Side-chain swaps in an antibody Fv against a TonB C-terminal domain

The starting design was an antibody Fv modelled against a TonB C-terminal domain-containing protein from Comamonadaceae. All structures and outcomes here are computational predictions of binding, and none came from an assay.

Target: MEVTQGQTQYIREPRVTYPAMSKRLGEAGVVIVAVYFNNAGIPKRAEIFKSSGYDRLDQAARDAALSSQVTPFRQPGANEATVYLLKAPFNFTLTQ

Starting design: VH: EVQLVQSGAEVKKPGASVKVSCKASGYNVLNYNMHWVRQAPGQGLEWMGRIQFFYGNTNYAQKFQGRVTMTRDTSISTAYMELSRLRSDDTAVYYCARFNSGYWGQGTLVTVSS VL: QSVLTQPPSVSEAPRQRVTISCSGSSSNIGSDYVHWYQQLPGKAPKLLIYYNDERPAGVSDRFSGSKSGTSASLAISGLQSEDEADYYCAAVDNSLLAHVFGGGTKLTVL

Co-folded model of the target and the binder:
Amino acid sequence: MEVTQGQTQYIREPRVTYPAMSKRLGEAGVVIVAVYFNNAGIPKRAEIFKSSGYDRLDQAARDAALSSQVTPFRQPGANEATVYLLKAPFNFTLTQ
Amino acid sequence: EVQLVQSGAEVKKPGASVKVSCKASGYNVLNYNMHWVRQAPGQGLEWMGRIQFFYGNTNYAQKFQGRVTMTRDTSISTAYMELSRLRSDDTAVYYCARFNSGYWGQGTLVTVSS
Amino acid sequence: QSVLTQPPSVSEAPRQRVTISCSGSSSNIGSDYVHWYQQLPGKAPKLLIYYNDERPAGVSDRFSGSKSGTSASLAISGLQSEDEADYYCAAVDNSLLAHVFGGGTKLTVL
């Protein structure tokens, strides 16, 4: 089941770390991560939905997504096996 | 250093609207939500809603649904909160905030009087 | 009436210890993290404790938080006159899909 940010709240926001080597190499871009939450709002799997073009940034975004937690889901007919997909954006911008 | 700088105080008549701005600096706004909290004189804190900078998705407290609109302009790292059909009990200090890191704007006093 | 219940005021002597309670429900404190804010007169709130018991950088270890069941507590040891402030607990409520605050507790250091 796919959800948007507006249908849930972070109770632990992603901790985003810009990789030091990426800063040195001038790597920048946007990563969209497909994050799969269980019904308790705990992330169980994260996959790159849209790559930045840089593996190092993509991995940093995946790690950030897996550090998050959202409010538990209470959907009619859902059970403990129900999986919730959130497409989370991570922007890596070099400061001018 | 992270800063959230809000627009200045406003005086409004009942029935009018107010739009408060919050300009963020010192961090990448596209990775975080911006929250709005108000505090009536002598009263506690009341969460109004939040906006996700990247997609512009919003979540509003039920009490304000239909009267509040939160927007942002990513090009100038600025969030906005507009409250319509103002009443005297909307008199409050309005704050923007980035919650998990404890950054708050300085507050914007909105006074609604006839 | 606030979703989270705090005593309206507490007081204690300098150098002593005080606790401020915060009572909620299974839809907020019982399933989510509790955060605490200090608000000095005329100032914006300042984050004091987050994720139940963690202190942000720059917050004195005189401040501590705990959570049990649907209740949370902020403890302040070694009370100083500058600790006089309003204190708010906060959490996310899963039923409301909203952030909720306690009504606030005014601390007086006698």

Numbering runs sequentially along each chain, without an antibody scheme. Binder residues are marked VH or VL, and unmarked residues belong to the target.

CDR-H1 lay against strand residue Asn91, and VH Phe54 of CDR-H2 covered Val30 and Pro89. VH Arg50 hydrogen-bonded to the target's N-terminal stretch at Gln5, Thr8 and Gln9. The VL loops reached Gln7 through Arg12, along with Gln69, Thr71 and Pro72. This design was the first baseline, the running best against which mutants were compared.

1. VH Y55Q with VL L97F was predicted to be strongly deleterious. VH Tyr55 had rested on Pro89, while VL Leu97 had fitted against Gln7, Thr8, Gln9 and Thr71. The mutant could not be placed reliably, so the lost ring and the added bulk both remained possible causes.

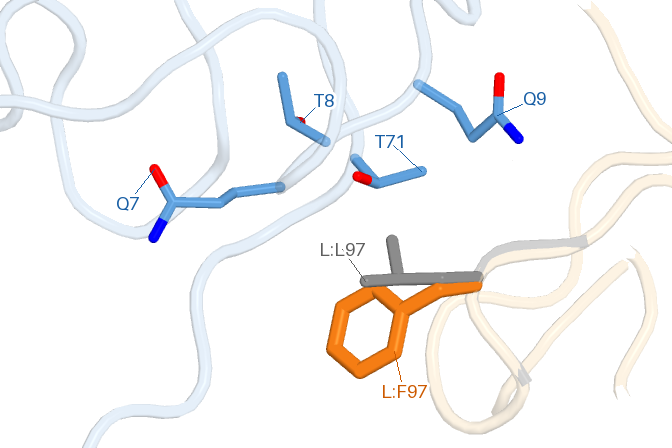
VL L97F overlaid on the earlier pose near Gln7, Thr8, Gln9 and Thr71, with the old side chain gray, the new one orange and target residues blue. These views use one predicted model apiece and draw its polar contacts as dashes; some don't hold up in repeat predictions, and the text doesn't count them.

2. VH N57E, in CDR-H2, was predicted to be highly beneficial and became the baseline. The asparagine had only grazed the N-terminal helix, whereas glutamate lay against Gln5 and hydrogen-bonded to the Gln5 and Gly6 backbone. Its longer reach probably let the carboxylate meet exposed amides at the helix start.

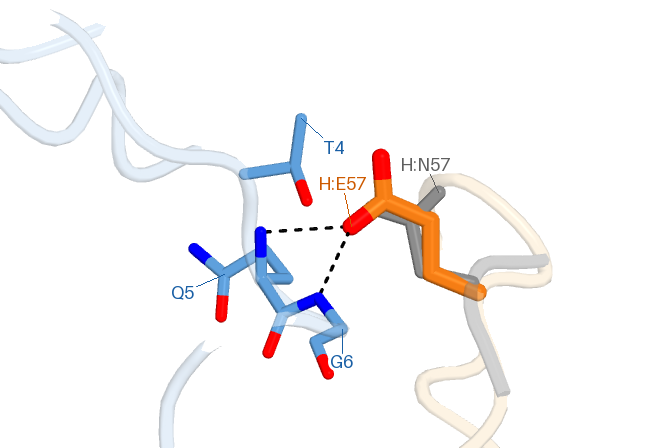
VH N57E beside Thr4, Gln5 and Gly6.

3. VH N100K, in CDR-H3, was disfavored by the calculation. The asparagine had made no lasting contact, while lysine reached Glu13, and VH Tyr55 gained a hydrogen bond to the Lys87 backbone. These additions did not explain the setback.

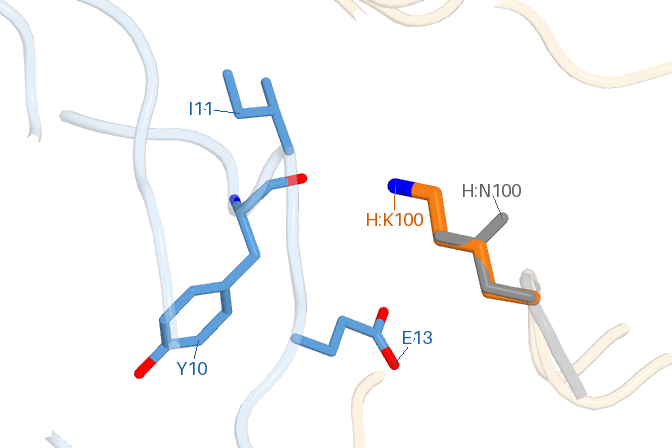
VH N100K with Tyr10, Ile11 and Glu13.

4. VH L30I, in CDR-H1, was predicted to be harmful. Isoleucine added Pro89 to the leucine's contact with Asn91, but neighboring VH Asn31 lost its packing against Asn91 and met Val16. The branched side chain may have shifted the loop unhelpfully in this setting.

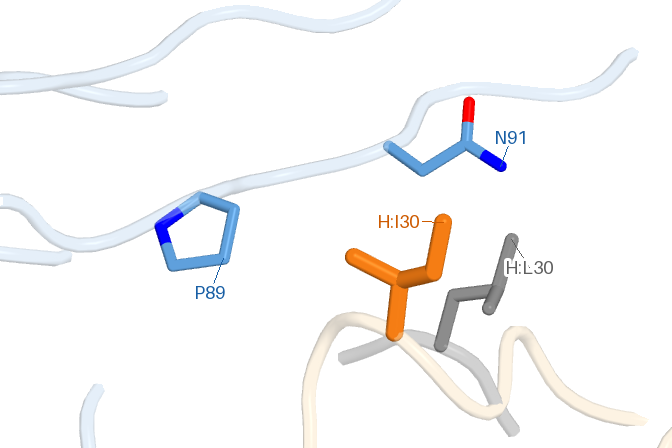
VH L30I next to Pro89 and Asn91.

5. VL N94T, in CDR-L3, was predicted to be neutral, and the baseline stood. Both small polar side chains lay against Thr71 and Pro72, consistent with the unchanged outcome.

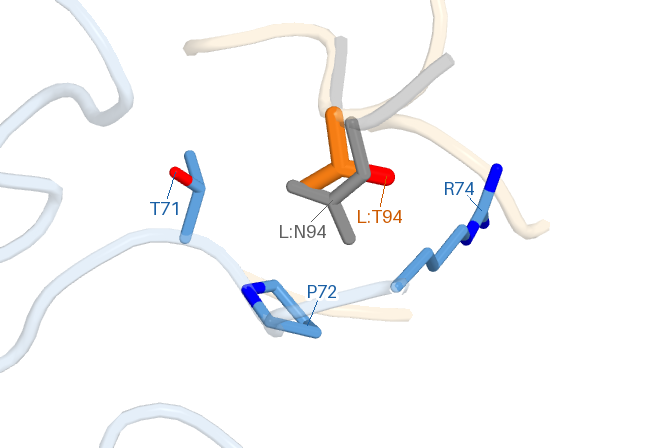
VL N94T with Thr71, Pro72 and Arg74.

6. VH N100K with VL D32T was computed to be favorable, and both were carried forward. VH Lys100 only brushed Tyr10 and Glu13, VL Thr32 kept the aspartate's contact with Ile11, and the salt bridge from VL Glu54 to Arg12 disappeared. Since the lysine alone had been disfavored, the gain presumably came from threonine or the pairing. An uncharged, methyl-bearing side chain may suit hydrophobic Ile11 better.

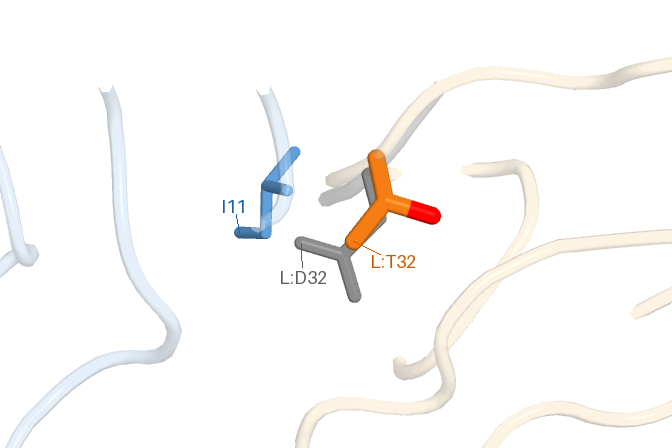
VL D32T against Ile11.

7. VH L30D with VH N31Q was predicted to destabilize the complex. VH Asp30 added a hydrogen bond to Asn91, but VH Gln31 lost the asparagine's bond to that residue's backbone and made only glancing contacts. The longer amide may have fitted the strand poorly, though the new charge could also have contributed.

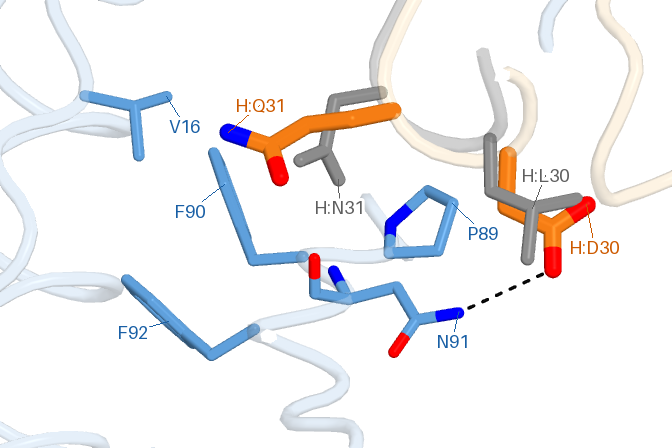
VH L30D and N31Q near Val16, Pro89, Asn91 and Phe92.

8. VH N33D with VL N94T was predicted to be helpful, and the pair entered the baseline. VL Thr94 touched Thr71 as well as Pro72, and the VL Glu54 salt bridge to Arg12 returned. Position 33 of VH went from skimming Tyr10 to placing a negative charge near Glu13, normally a liability. With the threonine neutral earlier, the contacts left this gain largely unexplained.

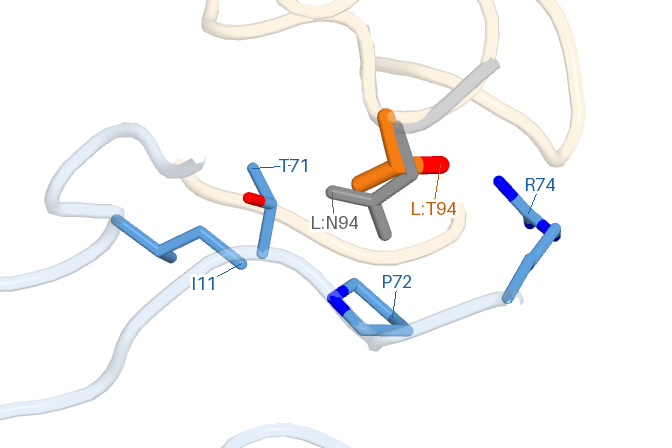
VL N94T among Ile11, Thr71, Pro72 and Arg74.

9. VH Y55V was computed to be unfavorable. Valine still touched Gln5 and Pro89 but could not replace the tyrosine's hydrogen bond to the Lys87 backbone. A long aromatic side chain with a polar tip seemed better suited to spanning helix and strand.

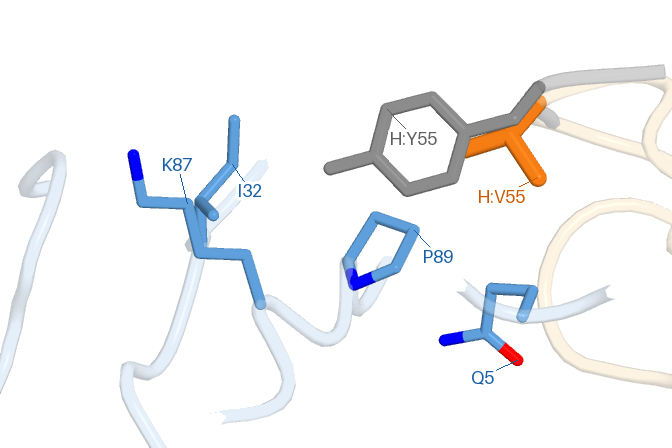
VH Y55V with Gln5, Ile32, Lys87 and Pro89.

10. VH Q52D with VH F54I was strongly disfavored by the calculation. The glutamine had leaned on Gln5, and the phenylalanine had covered Val30 and Pro89. No dependable pose emerged. Shortening both side chains may have left CDR-H2 with too little reach.

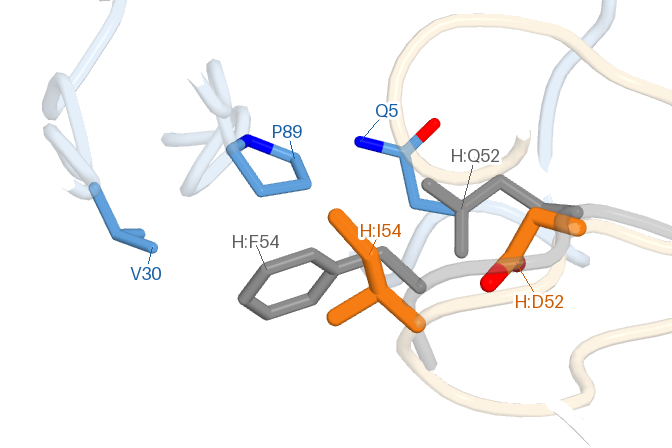
VH Q52D and F54I overlaid on the earlier pose near Gln5, Val30 and Pro89.

11. VH N28S with VH F54V was predicted to be very harmful. Serine hydrogen-bonded to Asn91 but lost the asparagine's bonds to the Asn91 backbone and Thr93. Valine kept Pro89 and gave up Val30. Either smaller side chain could have loosened the hold on the strands.

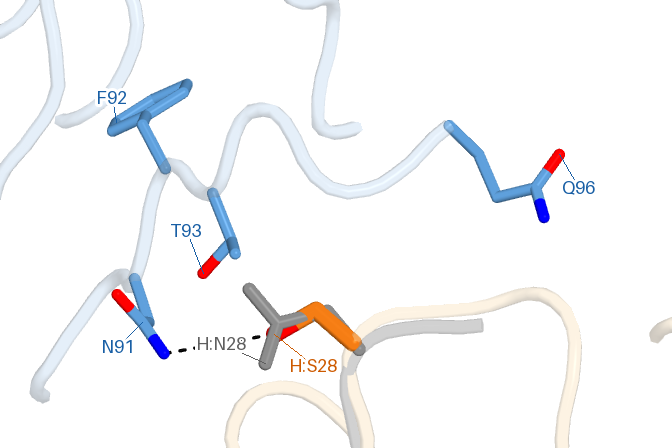
VH N28S beside Asn91, Phe92 and Thr93.

12. VH R50N with VL Y33W was predicted to destabilize the complex greatly. VH Asn50 still bonded to Gln9 but lacked the arginine's links to the Gln5 and Thr8 backbone. VL Trp33 retained Ile11 and lost Arg12. Arginine's length and multiple hydrogen-bond donors were probably missed, though the tryptophan could share the blame.

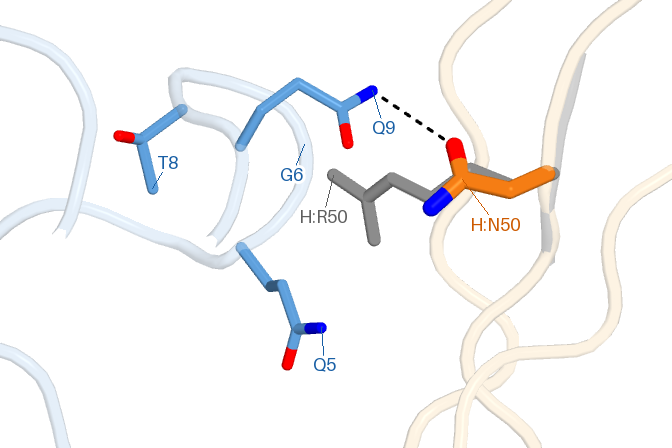
VH R50N with Gln5, Gly6, Thr8 and Gln9.

13. VH L30I with VH Q52E was favored by the calculation and became the baseline. Isoleucine again added Pro89, glutamate kept the glutamine's contact with Gln5, and VH Phe54 traded Val30 for Ile32. Because isoleucine alone had been disfavored on an earlier baseline, the benefit may have depended on the glutamate or on the intervening swaps.

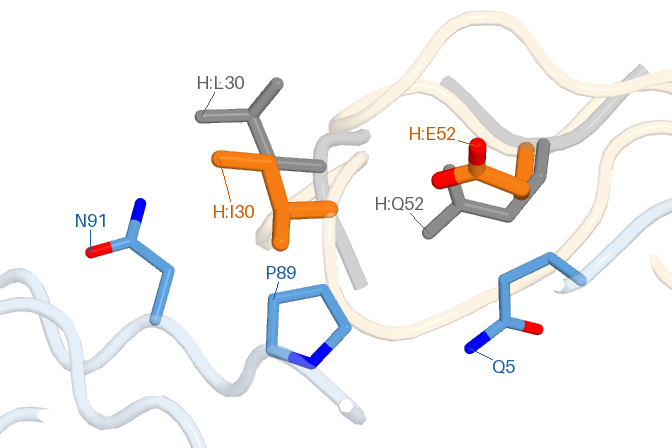
VH L30I and Q52E near Gln5, Pro89 and Asn91.

14. VH Y27S with VH N59I was predicted to be harmless but brought no gain, so neither was kept. VH Ile59 touched Gly6 and Gln9 without the asparagine's hydrogen bonds. Where the tyrosine had made no stable contact, VH Ser27 bonded to Thr93 through its backbone, and VH Asn28 moved from Asn91 toward Thr93. Gains and losses may have cancelled.

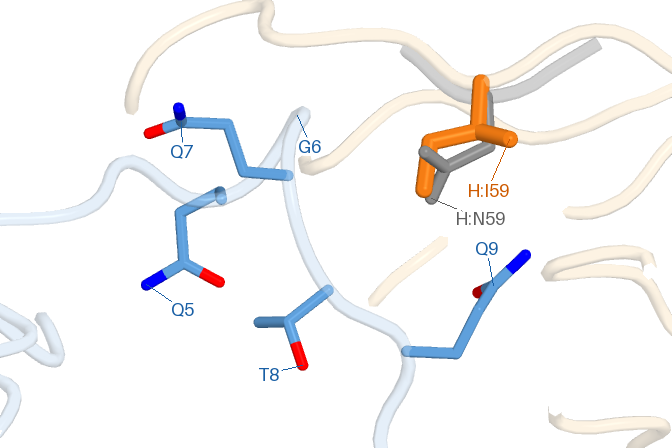
VH N59I alongside Gln5 through Gln9.

15. VH Y32V with VH R50H was computed to be highly unfavorable. Valine lost the tyrosine's faint contact with Val16, and histidine held Gln9 but not the Gln5 and Thr8 backbone. VH Asn28 and VH Asn31 also lost their bonds to the Asn91 backbone, so the damage could have arisen in either loop.

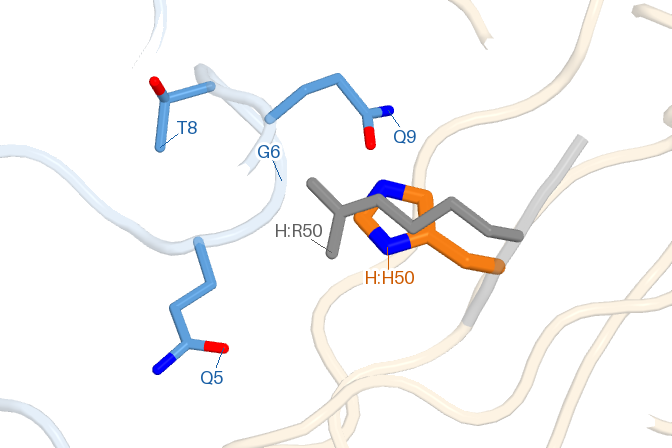
VH R50H with Gln5, Gly6, Thr8 and Gln9.

16. VH G26N with VH F54L was predicted to be severely deleterious. Position 26 of VH stayed clear of the target before and after. Leucine kept Pro89 but lost Ile32, and VH Tyr55 came away from Gln5, Lys87 and Pro89. The phenyl ring may have supported its neighbor, although losing a flexible glycine could also have mattered.

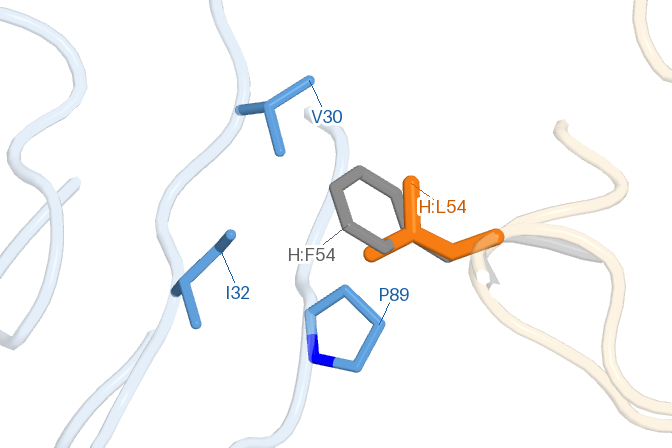
VH F54L facing Val30, Ile32 and Pro89.

17. VH N59K was predicted to be neutral and was not adopted. Lysine only skimmed Gly6 and Gln9, giving up the asparagine's hydrogen bonds to both. As with isoleucine at this position, those bonds appeared dispensable.

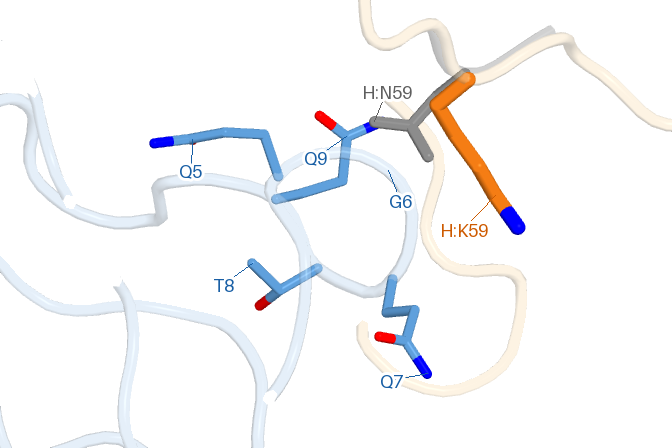
VH N59K alongside Gln5 through Gln9.

18. VH F54K with VH N59G was heavily disfavored by the calculation. The swaps removed the ring covering Ile32 and Pro89 and the amide bonded to Gly6 and Gln9, and no credible pose resulted. A charge on the hydrophobic patch was the likelier cause, though glycine was never tested alone.

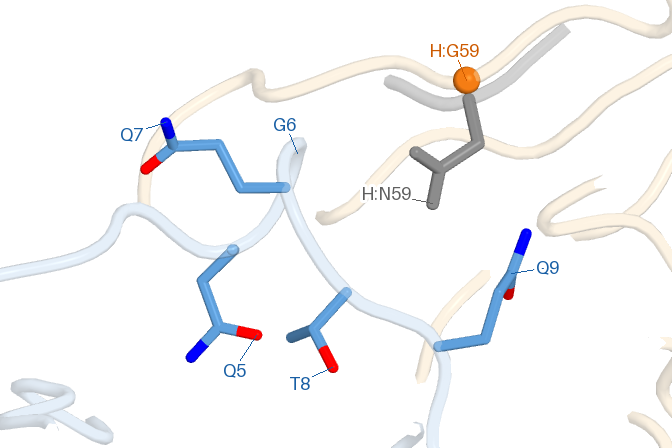
VH N59G overlaid on the earlier pose near Gln5 through Gln9.

The best design overall was mutant 13, carrying VH L30I, N33D, Q52E, N57E and N100K with VL D32T and N94T. It had a confidently modelled interface and was predicted to be far more favorable than the start.

Final design: VH: EVQLVQSGAEVKKPGASVKVSCKASGYNVINYDMHWVRQAPGQGLEWMGRIEFFYGETNYAQKFQGRVTMTRDTSISTAYMELSRLRSDDTAVYYCARFKSGYWGQGTLVTVSS VL: QSVLTQPPSVSEAPRQRVTISCSGSSSNIGSTYVHWYQQLPGKAPKLLIYYNDERPAGVSDRFSGSKSGTSASLAISGLQSEDEADYYCAAVDTSLLAHVFGGGTKLTVL

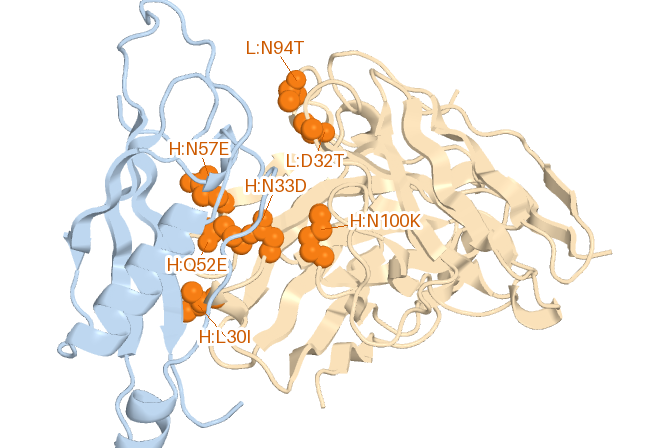
The whole final complex, with the target pale blue, the binder pale orange and side chains that differ from the start as orange spheres.

For this target, the predictions favor a binder that holds both the N-terminal backbone and the strand surface around Pro89. At the N-terminus they favor long polar side chains: VH Glu57, the clearest single gain, and VH Arg50. On the strands they favor aromatic VH Phe54 over Ile32 and Pro89, VH Tyr55 reaching the Lys87 backbone, and the short amides of VH Asn28 and VH Asn31 at Asn91. The favored design also sets uncharged VL Thr32 and VL Tyr33 against Ile11, and aliphatic VL Leu97 against Gln9 and Thr71.

The calculations argue against shrinking VH Arg50 or VH Tyr55, or replacing the VH Phe54 ring, although only VH Tyr55 was changed in isolation. VH position 59 appeared tolerant of isoleucine or lysine. VH Ile30 and VH Lys100 were favored only in combination, so an added contact alone is a poor reason to keep a swap.